# Nanobody mutants against a nuclear transport factor 2 family protein

The target is a nuclear transport factor 2 family protein from a Gemmatimonadota bacterium.

Target sequence: MSGPLSKGQVMPNITVKPDCKNAPKKALLRDFISAFTHADIEGVLSPMSDDIVWNLVGDSVIEGKDNVRALLEAMKGAGTSDLVIESIITHGREASVNGVIRSNSGQAHAFCDVVQFTSAASMKIKTMTSYSIALDDE

Starting nanobody, numbered sequentially along the chain: QVQLVESGGALVQPGGSLRLSCAASGFPIHLLNARWYRQAPGKEREWVAGMRNIDGSASYEDSVKGRFTISRDDARNTVYLQMNSLKPEDTAVYYCNVGRILSYWGQGTQVTVSS

Structure prediction before any mutation:
Amino acid sequence: MSGPLSKGQVMPNITVKPDCKNAPKKALLRDFISAFTHADIEGVLSPMSDDIVWNLVGDSVIEGKDNVRALLEAMKGAGTSDLVIESIITHGREASVNGVIRSNSGQAHAFCDVVQFTSAASMKIKTMTSYSIALDDE
Amino acid sequence: QVQLVESGGALVQPGGSLRLSCAASGFPIHLLNARWYRQAPGKEREWVAGMRNIDGSASYEDSVKGRFTISRDDARNTVYLQMNSLKPEDTAVYYCNVGRILSYWGQGTQVTVSS
Repeated sequence: MSGPLSKGQVMPNITVKPDCKNAPKKALLRDFISAFTHADIEGVLSPMSDDIVWNLVGDSVIEGKDNVRALLEAMKGAGTSDLVIESIITHGREASVNGVIRSNSGQAHAFCDVVQFTSAASMKIKTMTSYSIALDDE
Repeated sequence: QVQLVESGGALVQPGGSLRLSCAASGFPIHLLNARWYRQAPGKEREWVAGMRNIDGSASYEDSVKGRFTISRDDARNTVYLQMNSLKPEDTAVYYCNVGRILSYWGQGTQVTVSS
């Protein structure tokens, strides 16, 4: 019965350009965005407040962790081949992360997530506003 | 696996009414904005009606305002389009759509308004 018992999760190629040393909120956001790309649902949910508001701009508004979980479960099976995190900016209770995600189908999207923590001292995300723009590839 | 199935399309006389249904499976319909589109032969698909997921507020294309009503039944996981005072110009395949970034479409249902 010897051998790996963990699921065979396909990990995307992840490039993180910003330096996250001595920046706890930057490190949290790096790990948070990464969790989306390999279907780590608990990794996505754990930094969220229970009353999270997630505005998918031009799409929908998702309120509460239970609804975020339901959306993430519906997204299972979508695969990411590459993630590039270009920039992470933090100031007080506010932050942003931008970059590019490429799916296994080859389609790429530029994204920007604007995050508000519950307070300047808190590591819990109260709101997230997400912008996503499909990129044309040849 | 998310799936949308439209139904209720039929042949009706001008002035008649139809109710279209869009049944969703694999996903709670209320999590994403819902929309109806239509496409007449030889024309581009056009938006008809939308409903915001968060508060259920509805919006309509000018030509259908006052005649069409979008609604949602969360218990049945279904979005509806009530179409009243139908005109020959309403003849089209009607499509249900939810979301934009994670966009899901049904296969469509044919509505024909003819005497």

All structures and effects on binding described here are computed, not measured.

## 1. Leu32 to Asp

Leu32 to Asp in CDR1 is predicted to be strongly unfavorable for binding. The leucine only grazes target Asp59 and Ser60, yet the mutant has no reliable placement on the target. A new negative charge near Asp59 may be repelled, or the loop may need a hydrophobic residue to hold its shape. The starting design remains the baseline.

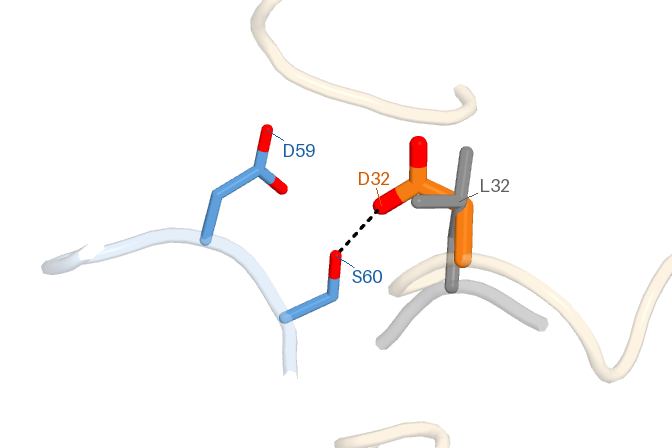
Leu32 to Asp near target Asp59 and Ser60, with the old side chain in gray, the new one in orange and target residues in blue. Each close-up shows one of several predicted models, with close polar atoms joined by dashes; a bond that most other predictions lack is treated as absent in the text.

## 2. Leu31 to Val

After Leu31 to Val in CDR1, the predicted affinity for the target is higher. The leucine lies against Asn67, Ala70 and Leu71 on a target helix. The shorter valine keeps Asn67 and meets Ile62 on a target strand. Elsewhere, binder Ile101 reaches target Leu56, and binder Tyr104 gains a hydrogen bond to the backbone of target Ala74. The smaller side chain may let the nanobody settle more closely. Val31 joins the baseline.

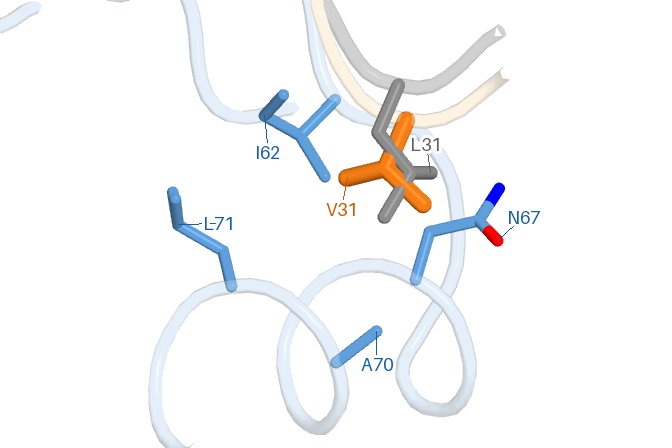
Leu31 to Val among target Ile62, Asn67, Ala70 and Leu71.

## 3. Tyr104 to Trp

With Tyr104 to Trp engineered into CDR3, the target is expected to find this binder a tighter partner. The tyrosine's hydrogen bond to the backbone of target Ala74 gives way to tryptophan resting against that residue, and binder Leu32 gains contact with target Ile62. A broad ring probably suits this nonpolar stretch of helix well enough to outweigh the lost bond. Trp104 is carried forward.

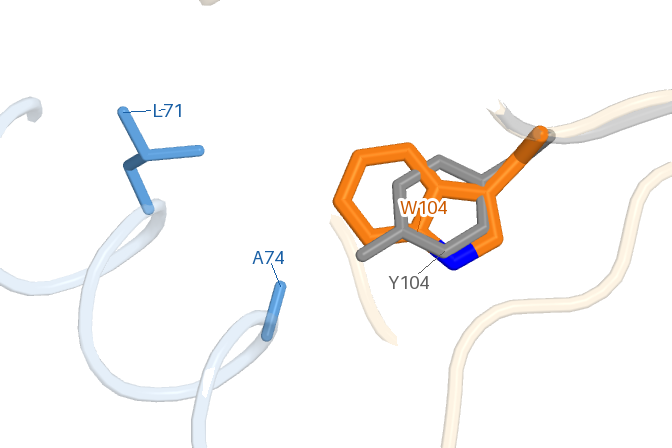
Tyr104 to Trp beside target Leu71 and Ala74.

## 4. Asn53 to Tyr

For Asn53 to Tyr in CDR2, the computed effect on binding is highly unfavorable. The asparagine hydrogen-bonds to the backbone of target Val61, whereas the mutant yields no credible complex. A small amide can approach a strand's backbone closely, and a bulky ring probably cannot do the same job. Asn53 stays.

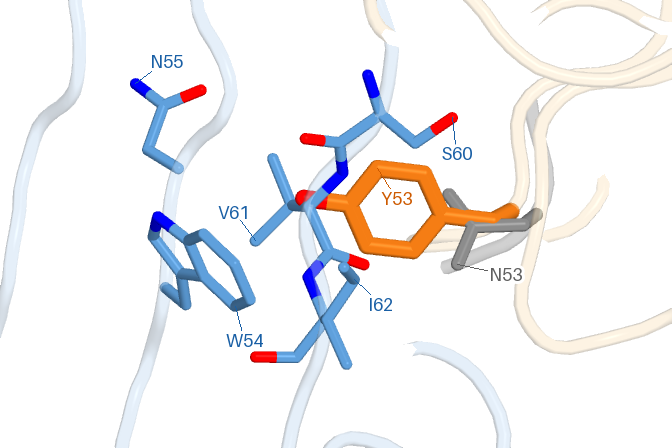
Asn53 to Tyr, laid onto the earlier design's pose, with target Trp54, Asn55, Ser60, Val61 and Ile62.

## 5. Ala34 to Ser

After Ala34 to Ser in CDR1, the modelled affinity is about the same. Neither residue makes lasting contact with the target, so the added hydroxyl has no evident partner there. The baseline keeps Ala34.

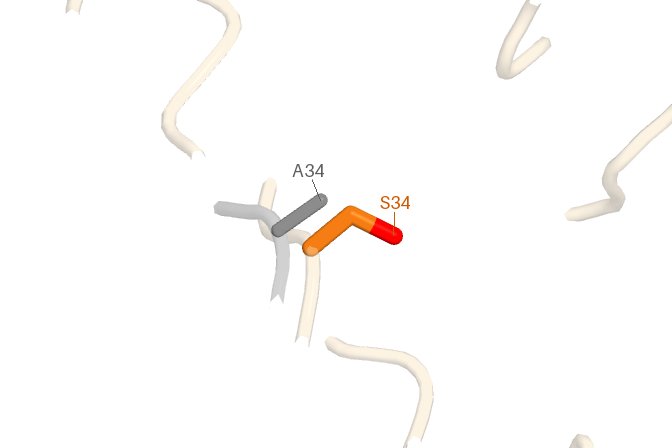
Ala34 to Ser, with no target residue close enough to be drawn.

## 6. Asn53 to Phe and Arg100 to Lys

If Asn53 to Phe and Arg100 to Lys are introduced together, the binder is predicted to be a far looser partner. In the baseline, Asn53 bonds to the backbone of target Val61, while Arg100 in CDR3 touches target Asp59 and bonds to it through its own backbone. The mutant cannot be placed with confidence. Phenylalanine is the likelier cause, since it cannot replace the amide's hydrogen bond and resembles the tyrosine of mutant 4. Neither replacement is kept.

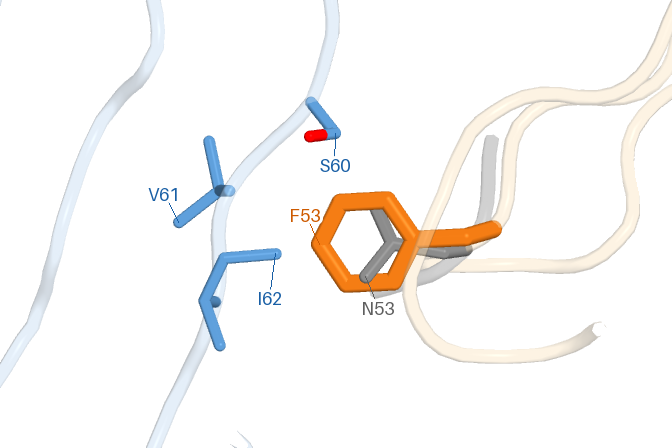
Asn53 to Phe near target Ser60, Val61 and Ile62.

## 7. Arg100 to Lys and Leu102 to Gly

Arg100 to Lys with Leu102 to Gly, both in CDR3, is computed to be favorable for binding. Lysine preserves the contacts with target Asp59 and adds a hydrogen bond to the backbone of target Gly58. Glycine gives up the leucine's contact with target Met75.

The surrounding binder residues shift too. Arg35 now meets target Asp59 in a salt bridge, Ile101 exchanges side-chain contact with Asp59 for target Leu71, and Leu32 leaves Leu71. Pairing charge with charge and hydrophobe with hydrophobe plausibly explains the gain, though neither replacement can be credited alone. Both enter the baseline. Lysine's acceptability here also points to Phe53 as the problem in mutant 6.

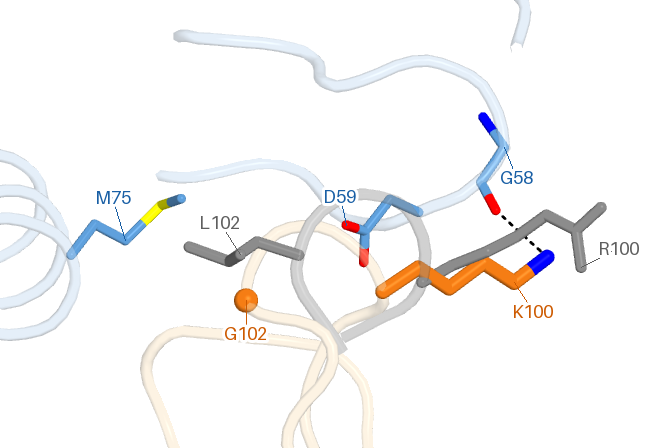
Arg100 to Lys and Leu102 to Gly with target Gly58, Asp59 and Met75.

## 8. Ala34 to Ser and Ile54 to Val

After Ala34 to Ser and Ile54 to Val, the expected affinity is essentially unchanged. Position 34 still has no stable contact with the target. In CDR2, valine lies against target Val61 and Glu63 just as isoleucine does. The baseline stands.

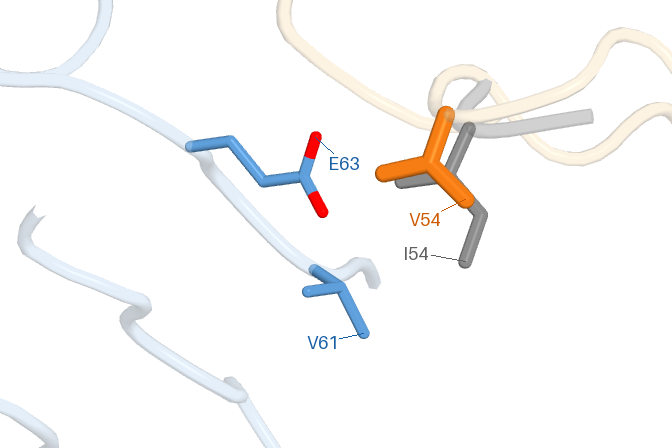
Ile54 to Val against target Val61 and Glu63.

## 9. Val31 to Leu and Ile101 to Thr

Given Val31 to Leu and Ile101 to Thr, the target is predicted to find the binder a much looser partner. Leu31 keeps target Asn67 and adds Ala70, but binder Phe27 and Pro28 lose Ala70, and binder Leu32 moves from target Ile62 to Leu71. In CDR3, Thr101 retains the backbone hydrogen bond to target Asp59 but loses the isoleucine's contacts with target Leu56, Leu71 and Met75. A crowded CDR1 and an uncovered hydrophobic patch may both contribute. The baseline keeps Val31 and Ile101.

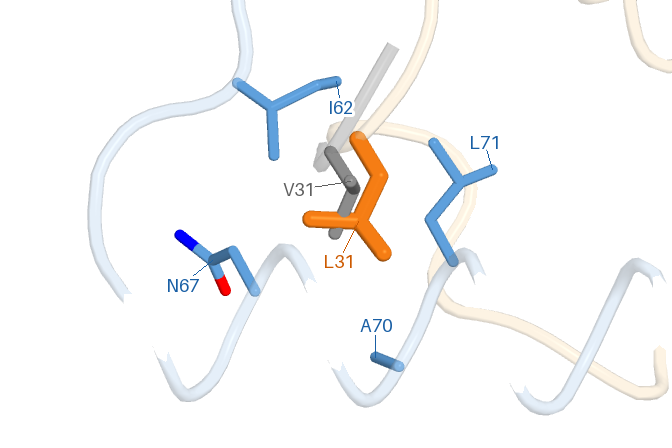
Val31 to Leu among target Ile62, Asn67, Ala70 and Leu71.

## 10. Ile54 to Val

Ile54 to Val on its own is predicted to be neutral for binding. Both side chains touch target Val61 and Glu63, so the isoleucine's extra carbon appears dispensable. With no clear gain, Ile54 stays.

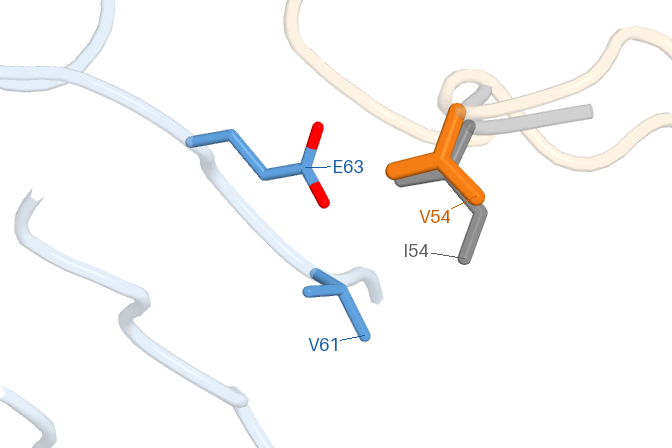
Ile54 to Val beside target Val61 and Glu63.

## 11. Ile101 to Thr

After Ile101 to Thr alone, the computed affinity is lower. Isoleucine nestles against target Leu56, Leu71 and Met75 and makes a backbone hydrogen bond to Asp59. Threonine holds none of these consistently. Binder Arg35 also loses its close packing with target Asp59, and binder Lys100 its bond to target Gly58, although binder Leu32 gains target Leu71.

Threonine is probably too small and polar for this patch. The drop is milder than in mutant 9, suggesting that Leu31 adds to the damage there. Ile101 is retained.

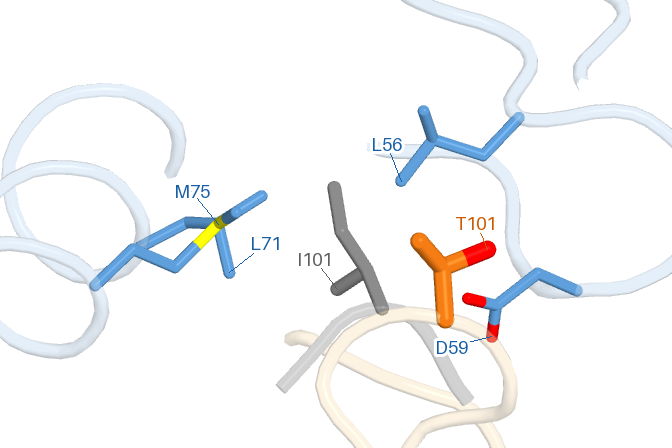
Ile101 to Thr with target Leu56, Asp59, Leu71 and Met75.

## 12. Ala34 to Ser

With Ala34 to Ser in the current baseline, the nanobody is expected to be a virtually unchanged partner. As in mutant 5, neither side chain engages the target, and the intervening CDR3 replacements give serine no new role. Ala34 stays.

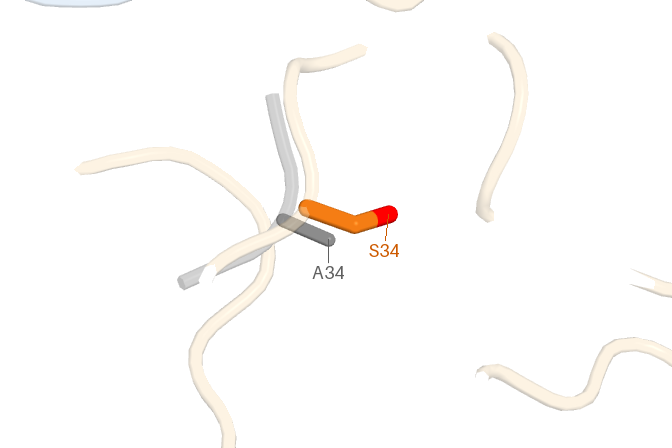
Ala34 to Ser, with no target residue near enough to show.

## 13. His30 to Phe and Gly102 to Leu

The modelled effect of His30 to Phe with Gly102 to Leu is unfavorable for binding. At CDR1 position 30, either ring only brushes target Asn67. Unlike glycine, Leu102 contacts target Leu71 and Met75, and binder Ile101 regains side-chain contact with target Asp59. However, binder Arg35 loses its salt bridge, hydrogen bond and packing with Asp59.

This reverses part of the shift in mutant 7, hinting that leucine's bulk costs more around Asp59 than it earns on the helix. A contribution from Phe30 cannot be excluded. Neither replacement is adopted.

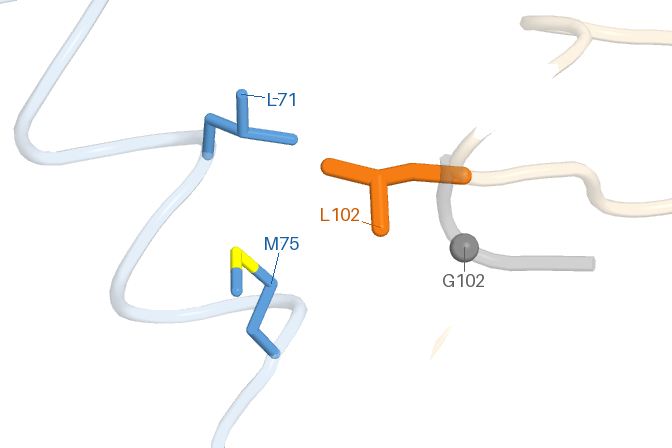
Gly102 to Leu against target Leu71 and Met75.

## 14. Asn33 to Ser and Asn53 to Leu

After Asn33 to Ser and Asn53 to Leu, the predicted affinity is far lower. In the baseline, Asn33 in CDR1 bonds to the backbone of target Asp59, lies against target Ser60 and bonds to it through its own backbone. Asn53 bonds to the backbone of target Val61. No dependable complex emerges for the mutant. Serine may be too short, and leucine's side chain cannot form hydrogen bonds, but their effects are not separated. Both asparagines stay.

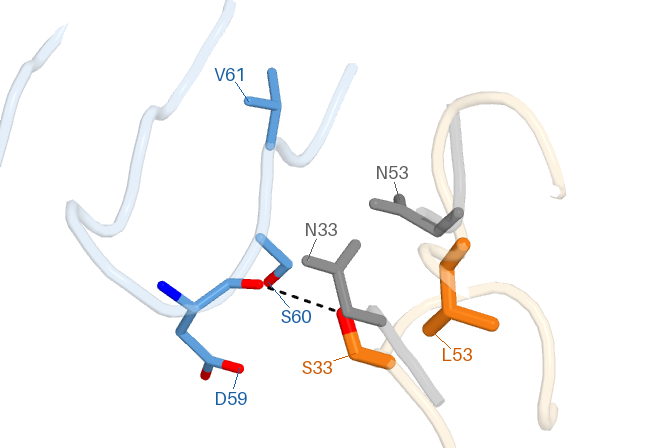
Asn33 to Ser and Asn53 to Leu along target Asp59, Ser60 and Val61.

## 15. Gly26 to His and Phe27 to Trp

If Gly26 to His and Phe27 to Trp are built into CDR1, the target is expected to find a looser partner. Gly26 skims target Ala74, while histidine makes no lasting contact. Phe27 covers target Ala70, Leu71 and Ala74, and tryptophan keeps Leu71 and Ala74 but loses Ala70. The larger ring may fit the helix less well, or the loop may need glycine's flexibility. The baseline is unchanged.

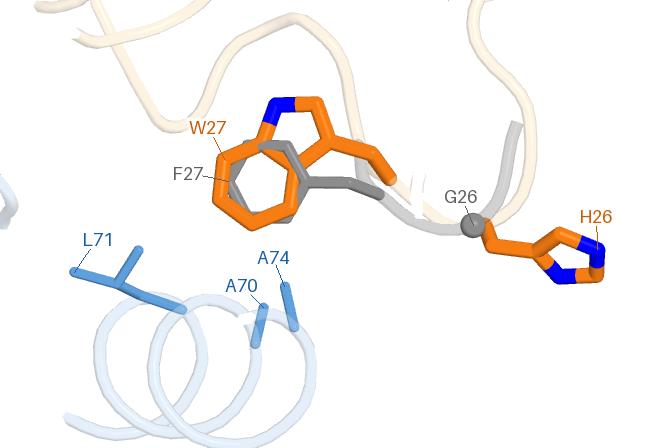
Gly26 to His and Phe27 to Trp near target Ala70, Leu71 and Ala74.

## 16. His30 to Tyr

His30 to Tyr is computed to be neutral for binding. Both rings make only glancing contact with target Asn67. Tolerance of tyrosine makes Leu102 the likelier cause in mutant 13, although phenylalanine is not tested alone. His30 stays.

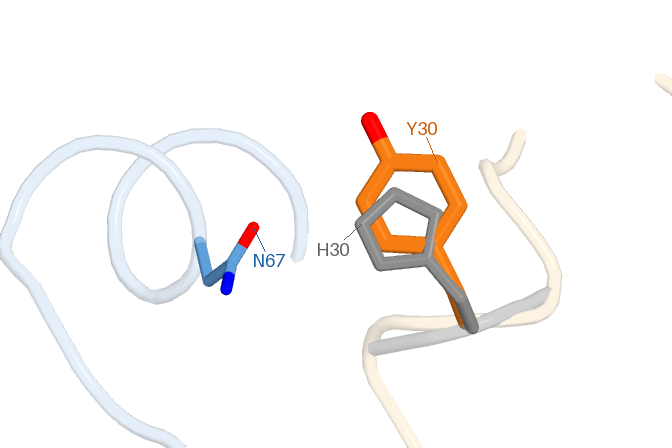
His30 to Tyr beside target Asn67.

## What this target wants from a binder

The best design is mutant 7, carrying Leu31 to Val, Arg100 to Lys, Leu102 to Gly and Tyr104 to Trp. Its interface is modelled with confidence, and its predicted binding is far better than the starting design's.

Final sequence: QVQLVESGGALVQPGGSLRLSCAASGFPIHVLNARWYRQAPGKEREWVAGMRNIDGSASYEDSVKGRFTISRDDARNTVYLQMNSLKPEDTAVYYCNVGKIGSWWGQGTQVTVSS

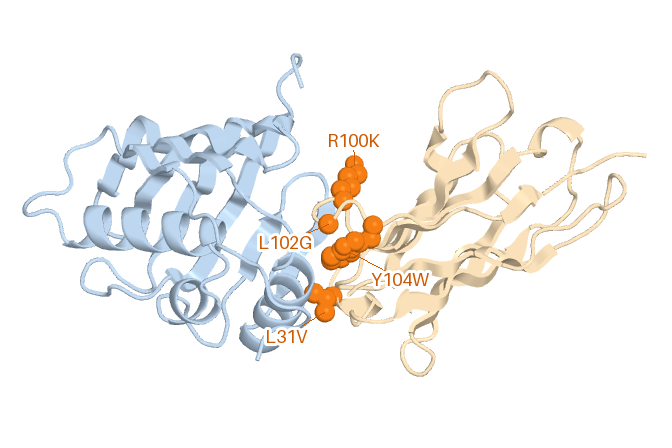
The final complex, with the target in pale blue, the binder in pale orange and side chains that differ from the start as orange spheres.

Along target Gly58 to Val61, the predictions favor polar partners: Asn33 and Asn53 for backbone hydrogen bonds, Lys100 beside Gly58 and Asp59, and Arg35 for a salt bridge with Asp59.

On the target's nonpolar surface, they favor fitted hydrophobic side chains. Binder Ile101 covers Leu56, Leu71 and Met75, Trp104 covers Leu71, Ala74 and Met75, Phe27 spans Ala70, Leu71 and Ala74, and Leu32 meets Ser60 and Ile62. Small residues appear to help nearby, namely valine at binder position 31 and, together with Lys100, glycine at 102. Binder positions 30, 34 and 54 tolerate Tyr, Ser and Val, respectively, without clear benefit.

The predictions argue against aspartate at binder position 32, threonine at 101, and aromatic or aliphatic substitutes for Asn53. With less certainty, they also discourage added bulk at 26, 27 and 102, where a new contact may cost a more useful one.